Target: the ferritin-like metal-binding protein YciE from Verrucomicrobiaceae.

Target sequence: MIENLKSLYFDQLRDLYSAETQMIEALPKMMAQASHPDLKDAFSDHLEETRGQRSRLEKICARHGIQPAGETCDAMKGLVKEAEKHGNETLPGSVRDAVLIAAANRVEHYEIAGYGTAKCYADVLGFDEDVKLLDETLEQEGAADKKLTKIATGGLFHDGVNEAALA

Starting minibinder sequence: SLNLSPREQRVFDKQLDIIREELGPFIADALEAYARKKGLTLEEFVAAKIRYNVAKNGPEVLQ

The two are predicted to dock like this:
Amino acid sequence: MIENLKSLYFDQLRDLYSAETQMIEALPKMMAQASHPDLKDAFSDHLEETRGQRSRLEKICARHGIQPAGETCDAMKGLVKEAEKHGNETLPGSVRDAVLIAAANRVEHYEIAGYGTAKCYADVLGFDEDVKLLDETLEQEGAADKKLTKIATGGLFHDGVNEAALA
Amino acid sequence: SLNLSPREQRVFDKQLDIIREELGPFIADALEAYARKKGLTLEEFVAAKIRYNVAKNGPEVLQ
């Protein structure tokens, strides 16, 4: 039961922890499905960042004496399920890579919204150290989104593996 | 005419549906722009990618 802002903040942290845990499991599968090497590298880099993001949530929860686990983020579960469905319904190559980028973009924006909300709550509650840790994650998510956008607009569809065979 | 087999046509239709309905306009437009850079319509590009996959990996990829 959410009864005040502090409880709402803690529930948001638990939701984000579930989301990060689900992404740690999903990113290796996305890497395996990706064809373009820049996209594979982007997912690999983000996996390492996501592990750090989950660790920062653990630090925040420890400071407050709460457990980070125990709740499932239904929104992330839906996003991961859709990514798997569309990845499996496309063939390897540029179309599948576009599917994976679109899925990652939705995930990143969900997390930007979630971490932004958590940061706002932490700031109002006066948890300045939490704000710093949440900001670090927000910066990483913004950079990841920018990288995927650059791949989509300029790099994704340049010669990946054997694109010359199309002509 | 794209000259797709019945199994290729099923995959083609599904991939076009995903592109048109699920990727959003930004990513869908990027794919179409890339196809045009190669001298192809989006439909021709998707069909070409399907044929490439079949030639490279055999027709079982269409399952």
């Amino acid at each position: 039961m959410i009864e005040n802002l502090k409880s709402l903040y803690f529930d948001q942290l638990r939701d984000l922890y579930s989301a990060e845990t689900q992404m740690i499991e999903a990113l290796p599968k996305m890497m395996a499905q990706a064809s373009h090497p820049d996209l594979k590298d982007a997912f690999s880099d983000h996996l390492e960042e996501t592990r750090g993001q989950r660790s920062r949530l653990e630090k925040i929860c420890a400071r407050h004496g709460i457990q980070p686990a125990g709740e499932t983020c239904d929104a992330m579960k839906g996003l991961v399920k859709e990514a798997e469905k569309h990845g499996n319904e496309t063939l390897p190559g540029s179309v599948r890579d576009a599917v994976l980028i679109a899925a990652a973009n939705r995930v990143e924006h969900y997390e930007i919204a979630g971490y932004g909300t958590a940061k706002c709550y932490a700031d109002v509650l006066g948890f300045d150290e939490d704000v710093k840790l949440l900001d670090e994650t927000l910066e990483q998510e913004g950079a990841a989104d920018k990288k995927l956008t650059k791949i989509a607009t300029g790099g994704l569809f340049h010669d990946g593996v054997n694109e010359a065979a199309l002509a | 005419s794209l000259n797709l087999s019945p199994r290729e046509q099923r995959v083609f239709d599904k991939q076009l549906d995903i592109i048109r309905e699920e990727l959003g306009p930004f990513i869908a437009d990027a794919l179409e722009a890339y196809a045009r850079k190669k001298g192809l319509t989006l439909e021709e590009f998707v069909a070409a990618k399907i044929r490439y996959n079949v030639a490279k990996n055999g027709p079982e990829v269409l399952q």

All structures and binding changes were computed by a predictive model, not measured.

## Step 1: K49E

K49, in binder helix 3, formed a salt bridge with target E163 and touched L166. Its substitution by glutamate was predicted to stabilize the complex greatly and was carried forward. E49 contacted target G93, S94 and V161, hydrogen-bonding to the S94 side chain and the backbone of S94 and V95. These two residues begin a helix, where exposed backbone amides probably suited a carboxylate.

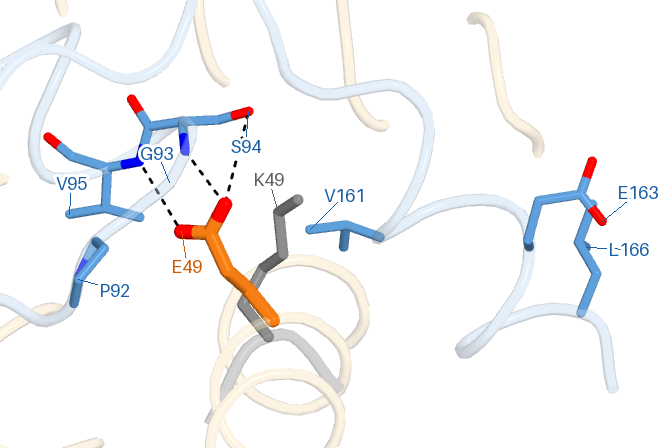
K49E, with the old side chain in gray, the new one in orange, and target residues including S94, V95 and E163 in blue. Here and below, any dashes link polar atoms that lie close in one sampled model; a bond that most other predictions lack is treated as absent in the text.

## Step 2: A48W

Tryptophan replaced A48, a helix 3 residue lying against target A165. The substitution was predicted to be neutral and was not kept. W48 found no lasting partner on the target, so its bulk apparently added nothing.

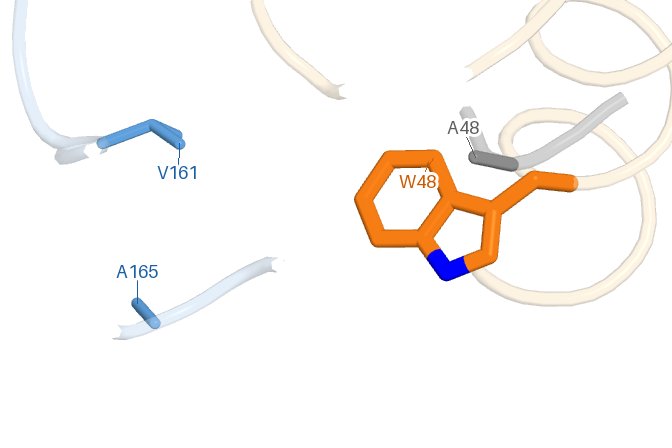
A48W with target V161 and A165.

## Step 3: K14A, Q15M and I18F

In binder helix 1, K14 touched target E89 and I18 touched H86, while Q15 met T90 and V95 and hydrogen-bonded to the L91 backbone. Replacing all three was predicted to be highly deleterious. The binder could no longer be placed reliably, leaving no contacts from which to single out a cause.

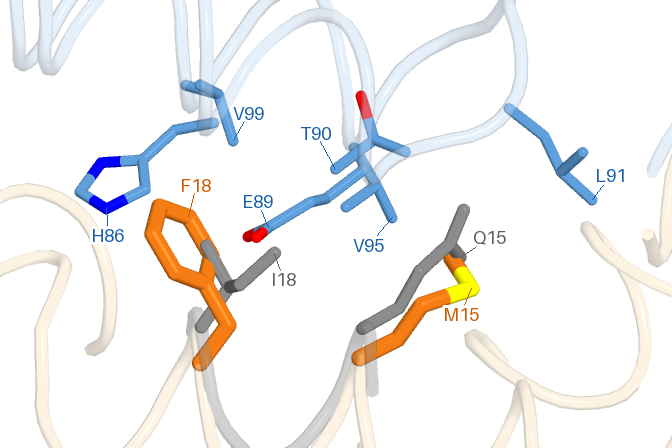
I18F and Q15M with target H86, E89, T90, L91 and V95.

## Step 4: Q15M, F26E and V61A

Q15M was next combined with substitutions at F26, in helix 2 against target T149 and T153, and V61, in a loop beside target L91. The set was predicted to be harmless but was not adopted. M15 touched target T90, L91 and V95 without the hydrogen bond, while E26 and A61 only grazed their partners. This suggested that none of the three original side chains was essential, and that Q15M alone was unlikely to explain step 3.

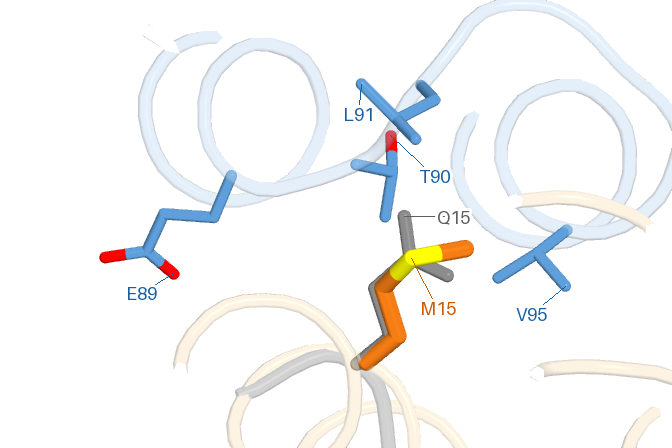
Q15M with target T90, L91 and V95.

## Step 5: R7E, Q15E and D17S

Of these helix 1 residues, only Q15 steadily engaged the target, at T90, L91 and V95. The combination was predicted to be beneficial and joined K49E in the best design so far. E15 kept the glutamine's contacts, E7 and S17 made no steady ones, and binder E49 lost its contact with target G93 and its hydrogen bond to V95. The contacts did not explain the gain, and no single substitution could be credited.

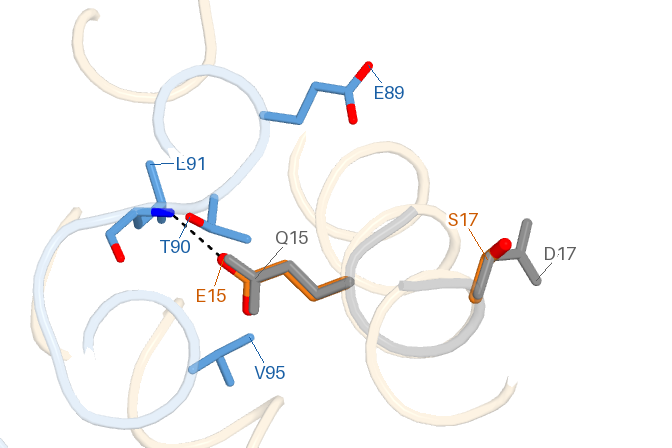
Q15E and D17S with target E89, T90, L91 and V95.

## Step 6: Y52F

Y52, in binder helix 3, rested on target A164. Removing its hydroxyl had a neutral predicted effect, and tyrosine was retained. F52 reached target V161, A164 and A165, suggesting that either aromatic ring suited this nonpolar patch.

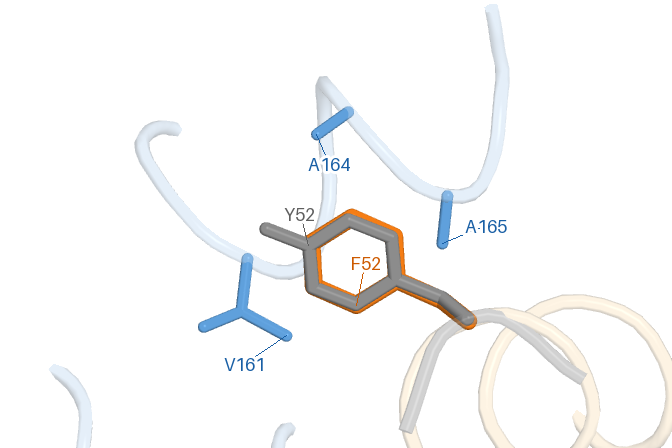
Y52F with target V161, A164 and A165.

## Step 7: L23W

L23, in binder helix 1, sat against target A98 and V99. Tryptophan here was predicted to destabilize the complex severely. No reliable binding arrangement emerged, probably because the indole was too large to fit against the target helix.

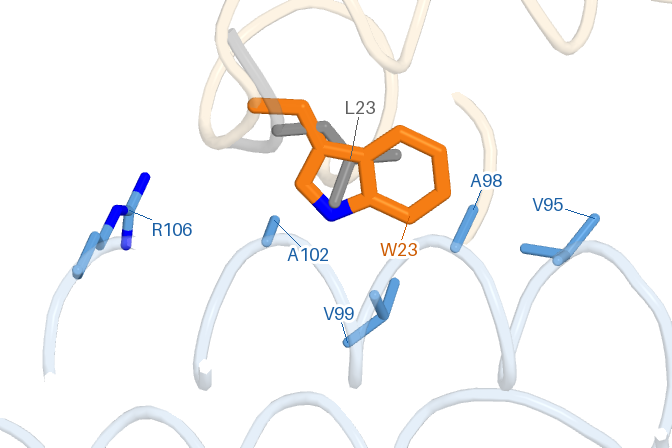
L23W with target A98, V99 and A102.

## Step 8: F45W

Binder F45, in helix 3, contacted target S94. Enlarging it to tryptophan was predicted to be harmful. W45 touched target S94, V95 and V161, but binder E49 lost its hold on S94, including the hydrogen bonds. The larger ring may have displaced a more valuable polar interaction.

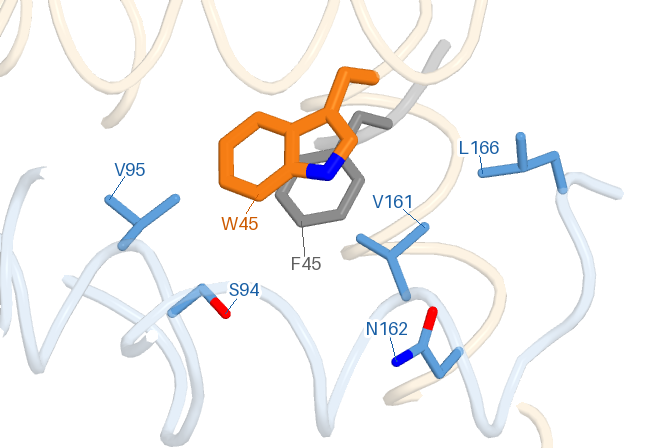
F45W with target S94, V95 and V161.

## Step 9: L31I

L31, in binder helix 2, met target S94 and F157. Its isomer isoleucine was predicted to be deleterious. I31 kept F157 but traded S94 for A98, and binder I18 lost contact with target H86. Branching nearer the backbone may have shifted how the helices sat on the target.

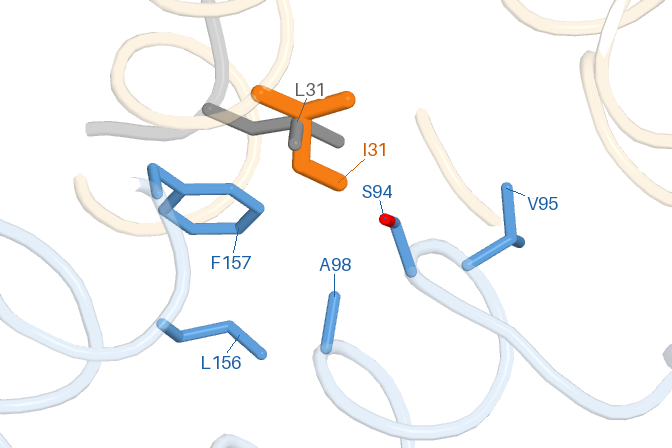
L31I with target S94, A98 and F157.

## Step 10: L40F

The binder loop residue L40 had no persistent target contact. Phenylalanine was predicted to be neutral and was not kept. F40 reached target V161 and A165, and binder Y52 gained a hydrogen bond to target E163, so extra contact in this region seemed to matter little.

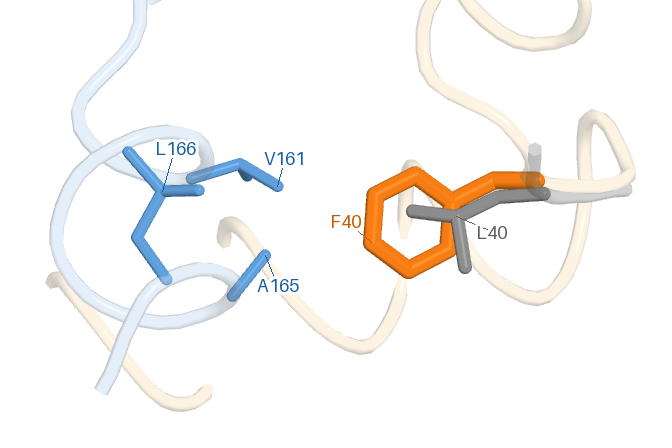
L40F with target V161, A165 and L166.

## Step 11: L31Q, Y34S and A48L

Binder L31 touched target S94 and F157, and A48 grazed A165. Y34, in helix 2, lay against target G155 and F157 and hydrogen-bonded to the H158 backbone. Together the substitutions were predicted to be very harmful. Q31 touched only target A98, S34 kept only F157, and L48 met L166. Loss of nonpolar cover around F157 and of the hydrogen bond was a plausible cause, although the effects were not separated.

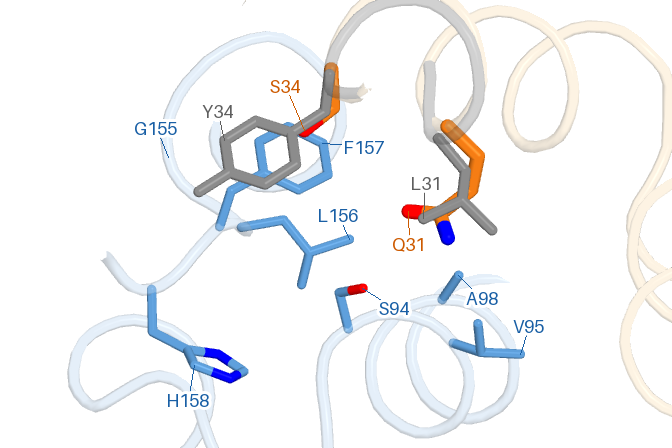
L31Q and Y34S with target S94, A98, G155, F157 and H158.

## Step 12: E15Q, L23F and I50M

Binder E15 engaged target T90, L91 and V95, L23 touched A98 and V99, and I50 in helix 3 touched L91. The triple substitution was predicted to destabilize the complex greatly, and the binder's placement became uncertain. Because earlier designs had accommodated Q15, suspicion fell on the other two changes. Crowding by F23 would agree with step 7, but I50M could have contributed.

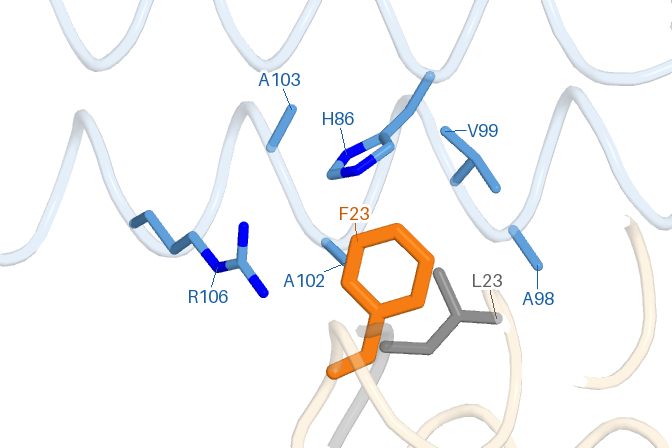
L23F with target A98, V99 and A102.

## Step 13: I18Q

Glutamine replaced I18, the helix 1 residue resting on target H86. The predicted effect was strongly deleterious. Q18 still touched H86 and added a hydrogen bond to target E89, while binder L31 lost target F157. The new bond, which would compete with water, probably could not make up for isoleucine's nonpolar fit.

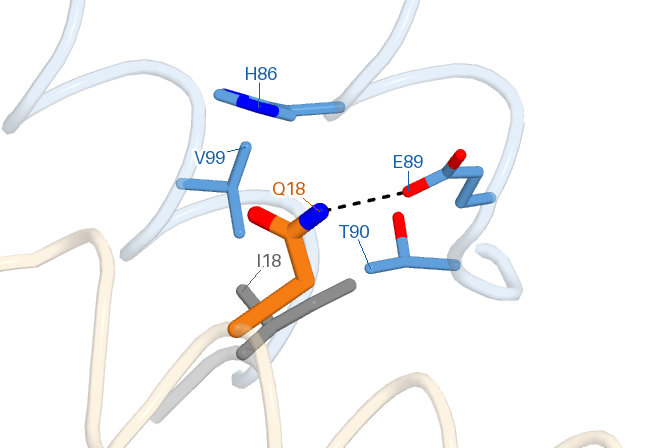
I18Q with target H86 and E89.

## Step 14: K38N

K38, in binder helix 2, made no regular contact with the target. Asparagine was predicted to be harmless but was not adopted. N38 only brushed target N162, consistent with a peripheral position.

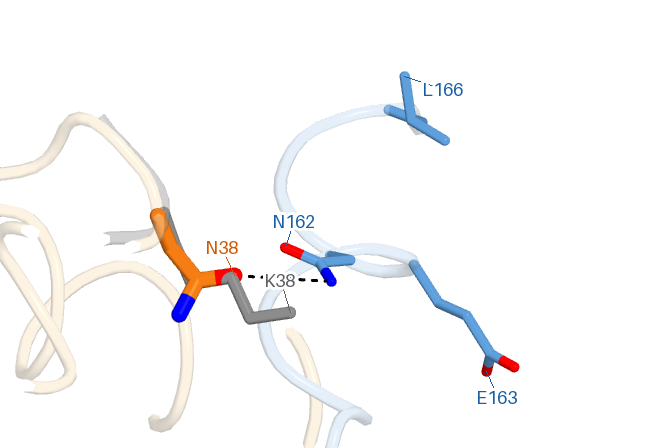
K38N with target N162, E163 and L166.

## Step 15: E49M

In the best design so far, E49 hydrogen-bonded to the side chain and backbone of target S94. Methionine was predicted to destabilize the complex. M49 touched only target V161, suggesting that similar length could not replace the carboxylate's hydrogen bonds.

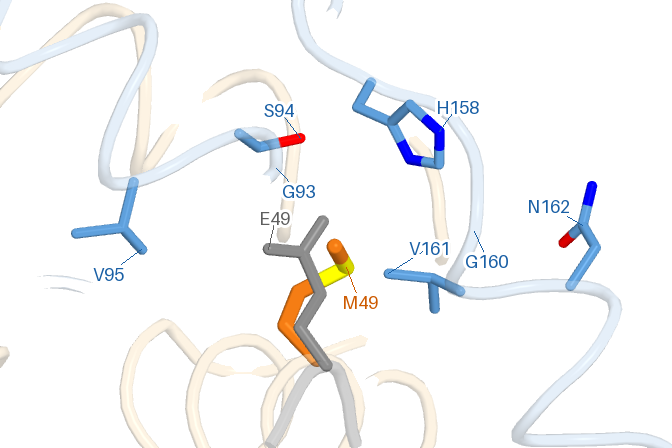
E49M with target S94, V95 and V161.

## Step 16: I19L

I19, in binder helix 1, lay against target V95. The change to leucine was predicted to be harmful. L19 still touched V95, so the contacts offered no clear explanation, though isoleucine's shape may have fitted more closely.

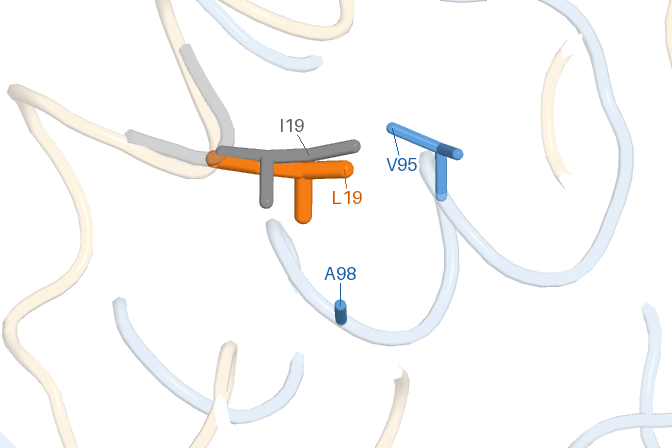
I19L with target V95 and A98.

## Step 17: E49S

Binder E49, the hydrogen-bonding partner of target S94, was changed to serine. This substitution was predicted to be deleterious. S49 merely grazed target V161, and its hydroxyl probably lacked the reach to bond with S94.

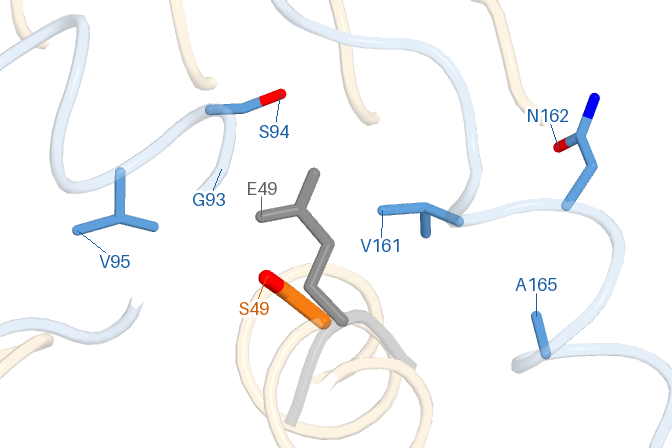
E49S with target S94, V95 and V161.

## The best design and what the target favors

The best design overall carried R7E, Q15E, D17S and K49E. Together these were predicted to stabilize the complex greatly relative to the start, with a confidently modelled interface.

Final sequence: SLNLSPEEQRVFDKELSIIREELGPFIADALEAYARKKGLTLEEFVAAEIRYNVAKNGPEVLQ

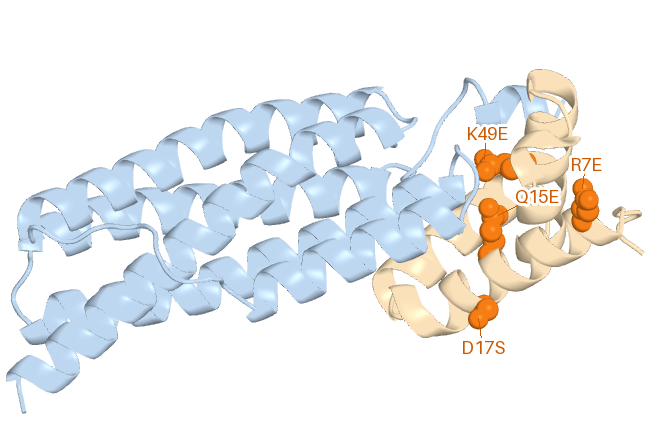
The final complex, with the target in pale blue, the binder in pale orange, and side chains that differ from the start as orange spheres.

The predictions favored glutamate at binder position 49, where it could reach and hydrogen-bond to target S94, over lysine, methionine or serine. They also favored aliphatic side chains of particular shapes: binder I18 on target H86, I19 on V95, L23 on A98 and V99, and L31 on S94 and F157. Binder F45 beside target S94 and, less certainly, Y34 on the target's F157 loop appeared worth preserving, while E7, E15 and S17 were supported only as a set.

The predictions argued against tryptophan at binder positions 23 and 45, polar glutamine at 18, and exchanging leucine and isoleucine at 19 or 31. Added nonpolar contact with target V161 and A165 brought no predicted benefit.